Biochemist: The target is the plasmid stabilization system protein ParE from Cruoricaptor ignavus: MDFSWKSIIRPSAYLDIEEAADYYFAIEPKLARRFIISFHKTVEKILVNPLGYEIKFSGKIRTVLVKNFPYKIYFVVMDETVVILAVLHAKSLREKRFLDL

The starting nanobody, numbered sequentially along its chain, is: QVQLVESGGGLVQAGGSLTLSCVASGRTYLIPAMGWFRQAPGKEREFVAAISWDGSRTNYADSVKGRFTISRDDAKNTVYLQMNSLKPEETAVYYCAAGNLFRVGRSEEDYDYWGQGTQVTVSS

The two are predicted to dock like this:
Amino acid sequence: MDFSWKSIIRPSAYLDIEEAADYYFAIEPKLARRFIISFHKTVEKILVNPLGYEIKFSGKIRTVLVKNFPYKIYFVVMDETVVILAVLHAKSLREKRFLDL
Amino acid sequence: QVQLVESGGGLVQAGGSLTLSCVASGRTYLIPAMGWFRQAPGKEREFVAAISWDGSRTNYADSVKGRFTISRDDAKNTVYLQMNSLKPEETAVYYCAAGNLFRVGRSEEDYDYWGQGTQVTVSS
């Protein structure tokens, strides 16, 4: 069955992305833009084959690093849709919340 | 915050052309999807066109497909709407909108930031 994957970003994940971009902007404006570009491209790669990423948490949550940045994208695959749950720094303790799912 | 300012509206004869511009300022490094909407007097605001963050995907209302072209120039933080073969029913205030990161949406609810609008009047 041929189809295009769709993506949905949860509101909390939008806030994660803005927080990371603002962090990089305070260092150097061009770095914030590069982070956002890398984030977009990484999501586009997920959408090519989202099931090709290993499940890491709760039997359903997959992760991937944003290319060239120490941030992980946390997502689930539901029907024909990739749902982005969070975008956290690789050293963040906040990913522990996914252990209880 | 992103602030959006439209320009390029005006009076044009039916069959004529206009190019609208939308200059973004503020948090432009987020590179959102962008859209154009329009509102004629006494009508609800309706979708016209949208473009993805990198310009690779576009979406058009059926009524404008083939005549209108949306494009973006990120170096200038500007989104354009080229309108060709204009019809009198396209008289409206045209609004630029900036959305969430990935959706090239057709609904007002997909867009968080809005310009003040620019008037386009197409005479018969």

Structural biologist: All structures and binding outcomes here are computed predictions, not assay measurements.

Biochemist: What does I31D+F102K do in the first trial?

Structural biologist: Computed binding goes down sharply. The binder's I31, in CDR1, lies against target R33, I36 and I37, and its F102, in CDR3, against target I9, F39, H40 and V43. No reliable pose remains. Charges probably suit these largely hydrophobic patches poorly, though either change could be responsible.

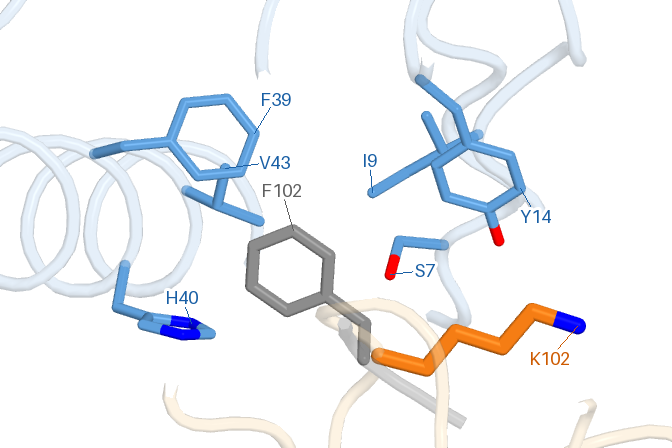
F102K near target I9, F39, H40 and V43, with the old side chain gray, the new one orange and target residues blue. These views use one predicted model apiece and draw its polar contacts as dashes; the text counts only contacts that most of the models share.

Biochemist: And Y29M, in CDR1?

Structural biologist: It ranks worse. The tyrosine rests on target A21, F25, A32 and R33 and hydrogen-bonds to D22. Methionine leaves the pose uncertain, suggesting that hydrophobicity cannot replace the ring and hydroxyl.

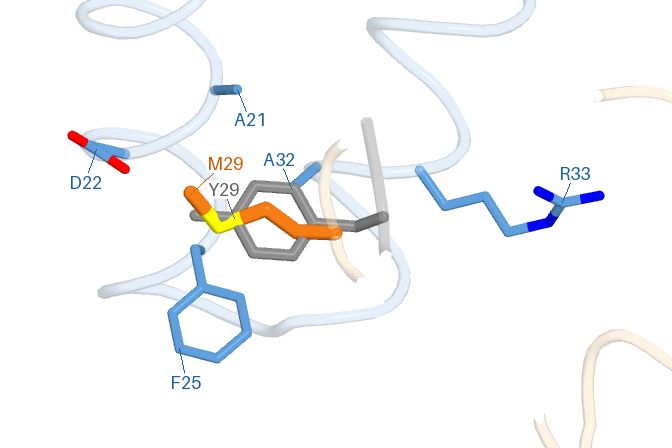
Y29M near target A21, D22 and F25.

Biochemist: What about L101W, in CDR3?

Structural biologist: Predicted affinity holds about steady. Leucine contacts target I9, Y14, I17 and H40, while tryptophan only grazes H40. The binder's I31 loses its packing, but its P32 reaches target H40 and its R57 pairs with target E44, perhaps compensating.

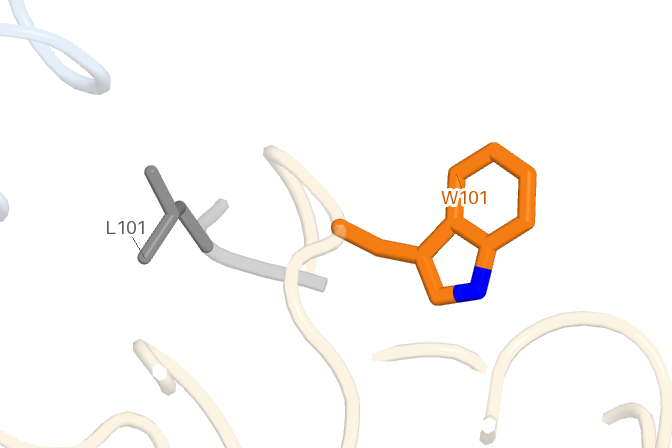
L101W, with the old binder laid onto the new pose.

Biochemist: How does Y29D fare?

Structural biologist: Far worse in the ranking, with no dependable pose. Aspartate gives up the ring's packing and would put a negative charge near target D22, a likely repulsion.

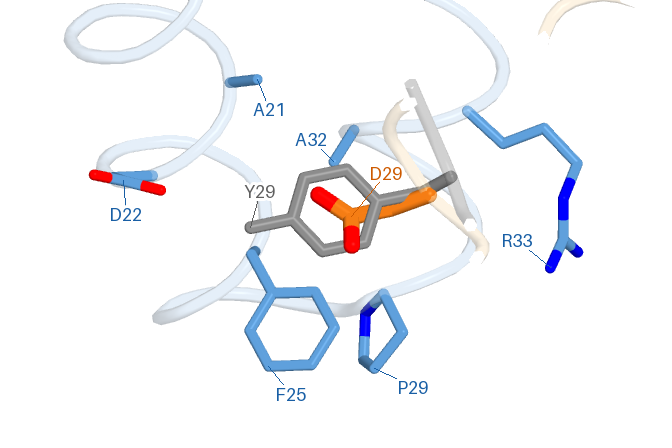
Y29D near target D22, F25 and A32.

Biochemist: And L30A, next door?

Structural biologist: Predicted affinity decreases steeply. The leucine sits against target E18 and I36, and with alanine the binder cannot be placed confidently. This particular pose seems to need that packing.

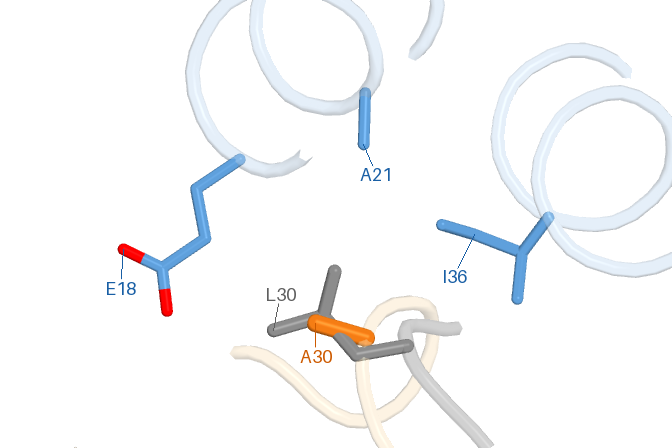
L30A near target E18, A21 and I36.

Biochemist: What comes of L101F+F102V?

Structural biologist: It ranks about the same, so the starting design remains the running best. In a shifted pose, the binder's F101 covers target Y14, I17, I36 and F39, while V102 keeps V43 and makes a backbone hydrogen bond to H40. Contacts from the binder's L30 and I31 are lost as P32 and W53 gain others, apparently an even trade.

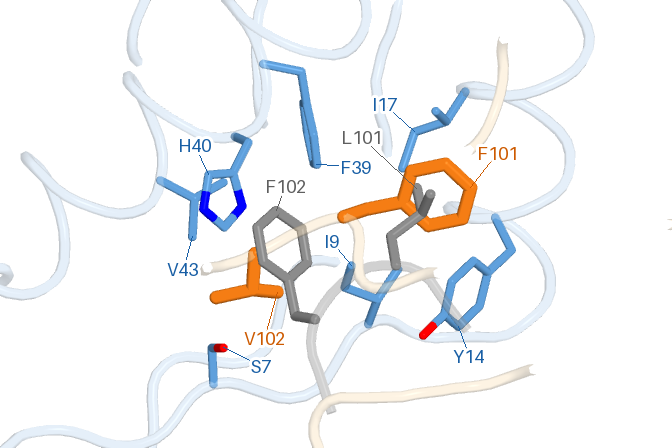
L101F+F102V near target Y14, I17, F39 and V43.

Biochemist: What about R103Q, in CDR3?

Structural biologist: Computed binding goes up, making this the running best. Arginine has no stable contact, and glutamine only brushes target K6 and S7, while the binder's I31 gains a backbone hydrogen bond to target H40. Removing a positive charge near K6 may help, but the contacts explain little.

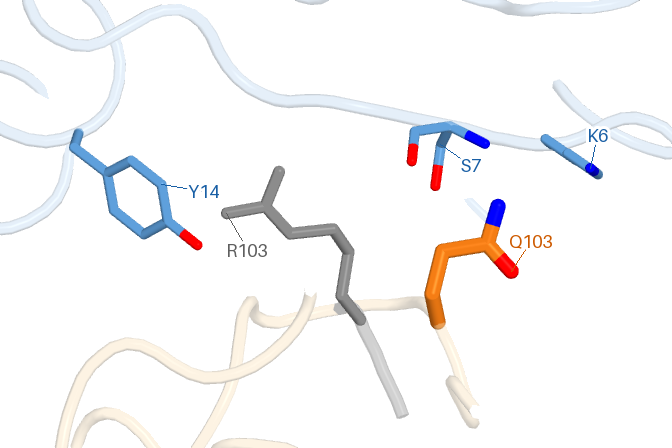
R103Q near target K6, S7 and Y14.

Biochemist: Building on that, Y29N+R57H?

Structural biologist: The pair ranks far worse and yields no trustworthy pose. The binder's R57, in CDR2, has no lasting contact here, whereas its Y29 holds target A21, D22, F25 and A32. Losing the tyrosine is the likelier cause, though it is not isolated.

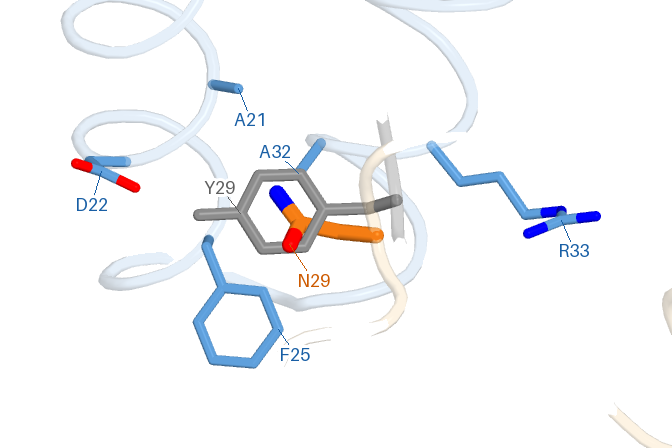
Y29N near target A21, D22 and F25.

Biochemist: And R27H+F102T?

Structural biologist: Predicted affinity decreases. In CDR1, R27 forms salt bridges with target E18 and D22, while histidine scarcely reaches E18. Threonine hydrogen-bonds to target S7 and keeps V43, but loses phenylalanine's packing against I9, F39 and H40. Either loss could matter.

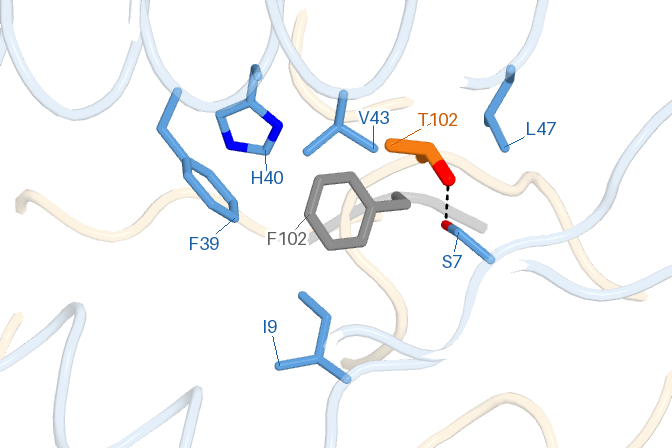
F102T near target S7, I9, F39 and V43.

Biochemist: What does L101G do?

Structural biologist: Computed binding goes down. Leucine contacts target I9, Y14, I17, F39 and H40, and glycine holds none of them. The binder's I31 also loses its bond to H40. A new salt bridge from binder R57 to target E44 apparently cannot make up for this.

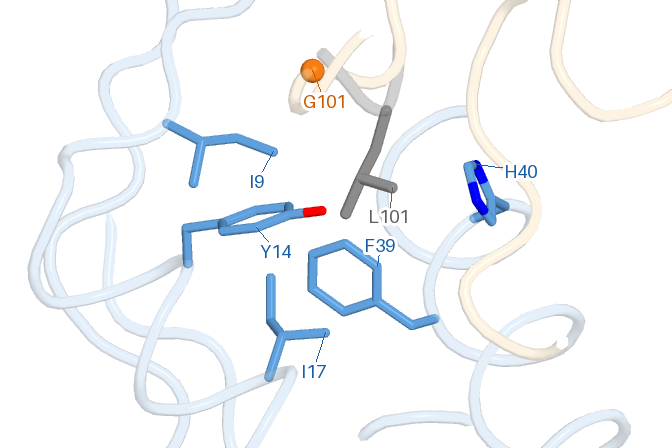
L101G near target I9, Y14, I17 and F39.

Biochemist: How about W53N, in CDR2?

Structural biologist: That ranks worse. Tryptophan spreads over target I37, H40, K41 and E44, hydrogen-bonding to E44. Asparagine bonds to target R33 instead, in a shifted pose where the binder's L30 and I31 lose packing. Despite new salt bridges to target K41 and E44, the broad ring seems the better fit.

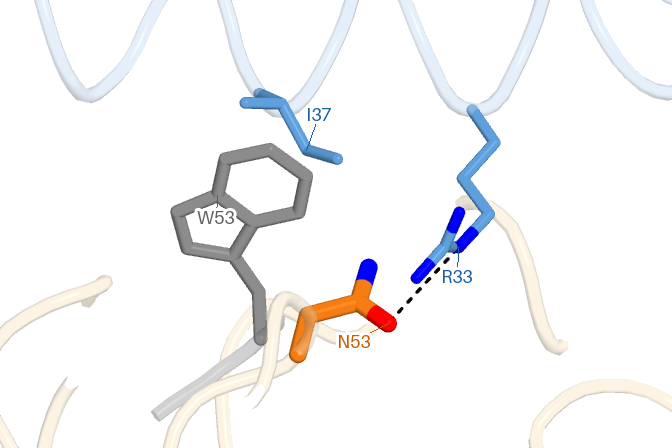
W53N near target R33 and I37, with the old binder laid onto the new pose.

Biochemist: And L101G+F102Y?

Structural biologist: Predicted affinity increases greatly, and this becomes the running best. The pose shifts, and G101 just skims target S7. Y102 exchanges phenylalanine's I9 and F39 contacts for target F3, E44 and L47, keeps V43, and hydrogen-bonds to H40 and, through backbone, S7. The binder's R27 and Y29 release target D22, with Y29 moving to I36 and H40. Since L101G alone ranks worse, tyrosine makes the difference, although it may need the room or flexibility glycine provides.

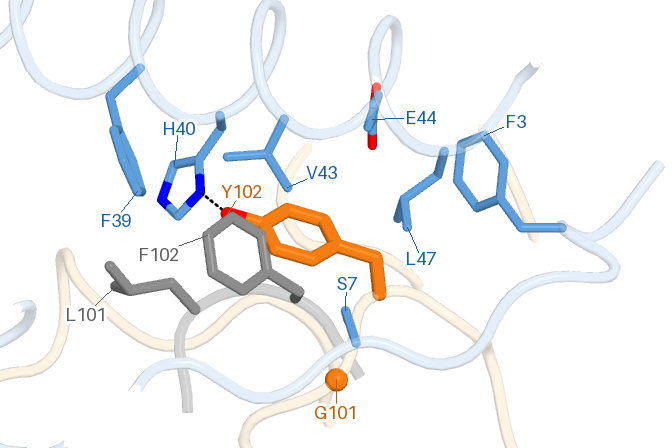
L101G+F102Y near target F3, S7, H40, E44 and L47.

Biochemist: From there, L30H+Y102L?

Structural biologist: Computed binding drops a long way. Position 30 now lies against target Y14 and I17, and histidine trades I17 for a hydrogen bond to H40. Leucine at 102 keeps much of tyrosine's packing but loses target F3 and the H40 bond. The binder's Y29 also loses its H40 bond. The two changes' effects cannot be separated.

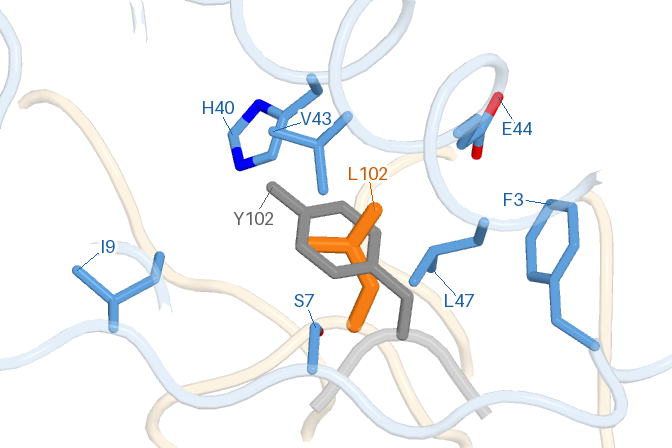
Y102L near target F3, H40, V43 and L47.

Biochemist: What happens with R27Y+N100Q?

Structural biologist: It ranks much worse, without a credible pose. Tyrosine cannot reproduce R27's salt bridge to target E18, and the longer glutamine may disturb the hydrogen bond from CDR3's N100 to target Y14. Either could be at fault.

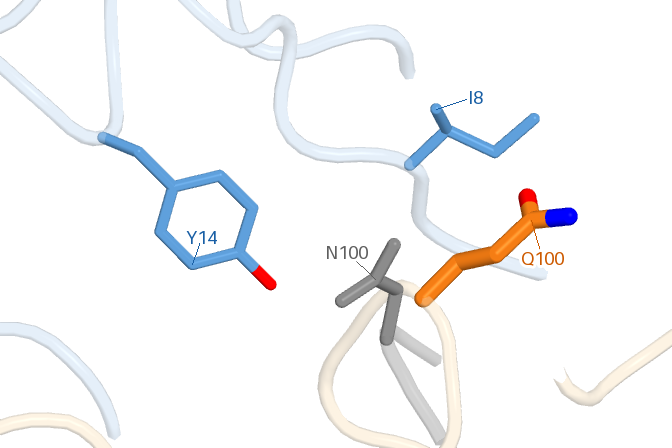
N100Q near target I8 and Y14.

Biochemist: And D54L+G101E?

Structural biologist: Predicted affinity decreases sharply, and the pose becomes unreliable. CDR2's D54 sits near target E44, so leucine would remove a like-charge pairing. Any benefit may be outweighed by glutamate crowding the loop near target S7, but neither change is tested alone.

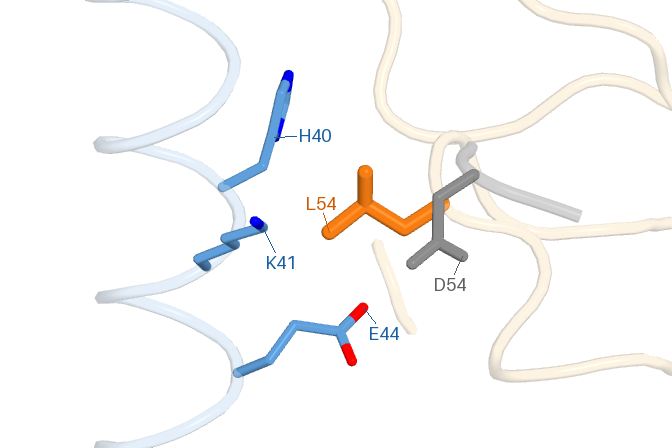
D54L near target H40, K41 and E44.

Biochemist: What about D54W+R57N?

Structural biologist: Computed binding goes far down, with no convincing placement. In the running best, R57 forms salt bridges with target D2 and E44 and rests on F3. Asparagine cannot supply that charge, and tryptophan may also be too bulky at 54.

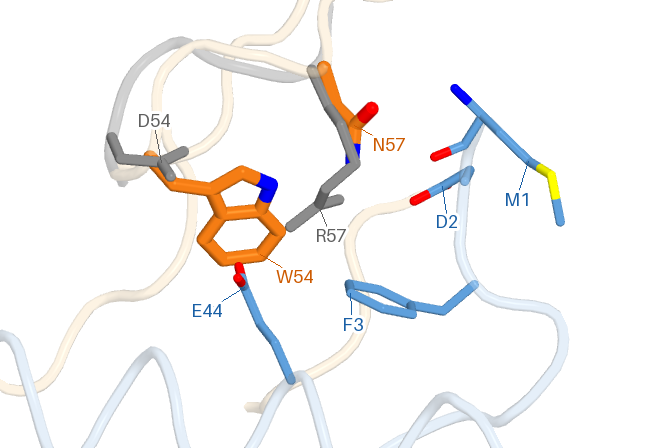
D54W+R57N near target D2, F3 and E44, with the variant laid onto the earlier pose.

Biochemist: And L30Y+Q103R?

Structural biologist: The ranking is far worse, and no firm pose emerges. The binder's Q103 now lies against target D2, F3 and K6, hydrogen-bonding to F3's backbone. Arginine might repel K6, or tyrosine at 30 might crowd target Y14 and I17.

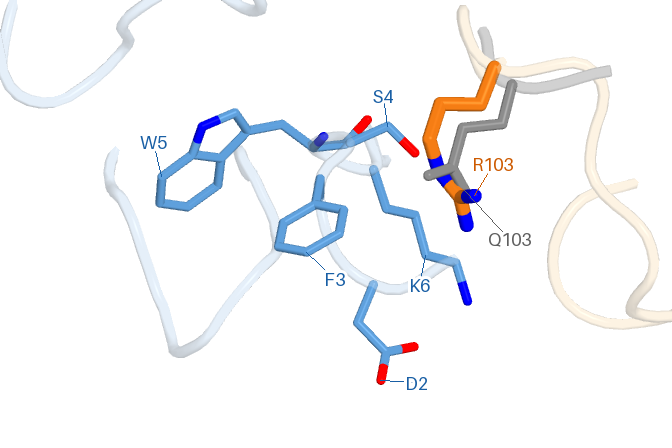
Q103R near target D2, F3 and K6.

Biochemist: What does L30G do?

Structural biologist: Predicted affinity increases, giving a new running best. Leucine's packing against target Y14 and I17 gives way to light contacts with those residues and I9, E18 and H40. The binder's R27 gains target L15, and its T28 and Y29 make backbone hydrogen bonds to target E18. Glycine plausibly lets CDR1 settle closer. L30A removes bulk too, but in the earlier pose and without glycine's flexibility.

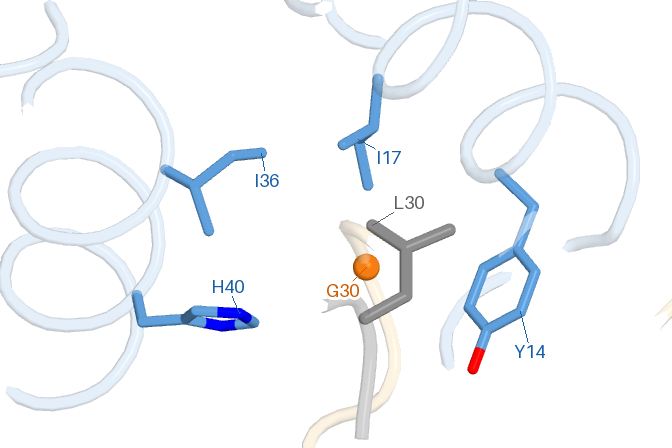
L30G near target Y14, I17 and H40.

Biochemist: Which design is best overall?

Structural biologist: That one, carrying L30G+L101G+F102Y+R103Q. It ranks far better than the start and has a confidently predicted interface. Its sequence is: QVQLVESGGGLVQAGGSLTLSCVASGRTYGIPAMGWFRQAPGKEREFVAAISWDGSRTNYADSVKGRFTISRDDAKNTVYLQMNSLKPEETAVYYCAAGNGYQVGRSEEDYDYWGQGTQVTVSS

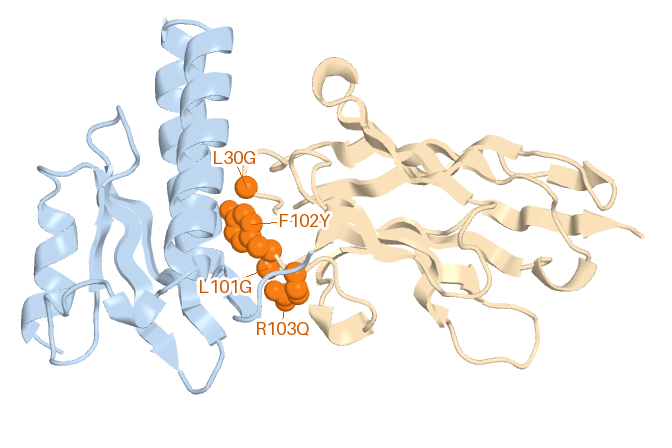
The final complex, with the target pale blue, the binder pale orange and side chains differing from the start as orange spheres.

Biochemist: So what does this target want from a binder?

Structural biologist: The predictions favor aromatic side chains that both pack and hydrogen-bond around target H40. The binder's Y102 covers target F3, I9, V43 and L47, its W53 spans target I37 to E44, and its Y29 lies against target E18, A21 and I36.

At the edges, they favor neutral glutamine at binder 103, bonding to target S7's backbone, and keeping the arginines at 27, near target E18, and 57, paired with target D2 and E44. The arginines, however, are only replaced alongside other changes. Glycine suits binder positions 30 and 101 in the pose seen with Y102, where both loops make backbone hydrogen bonds to the target.

They disfavor replacing Y29 or W53 with the non-aromatic residues tried, trimming L30 or L101 in the earlier pose and, more tentatively, putting charges on the hydrophobic patches.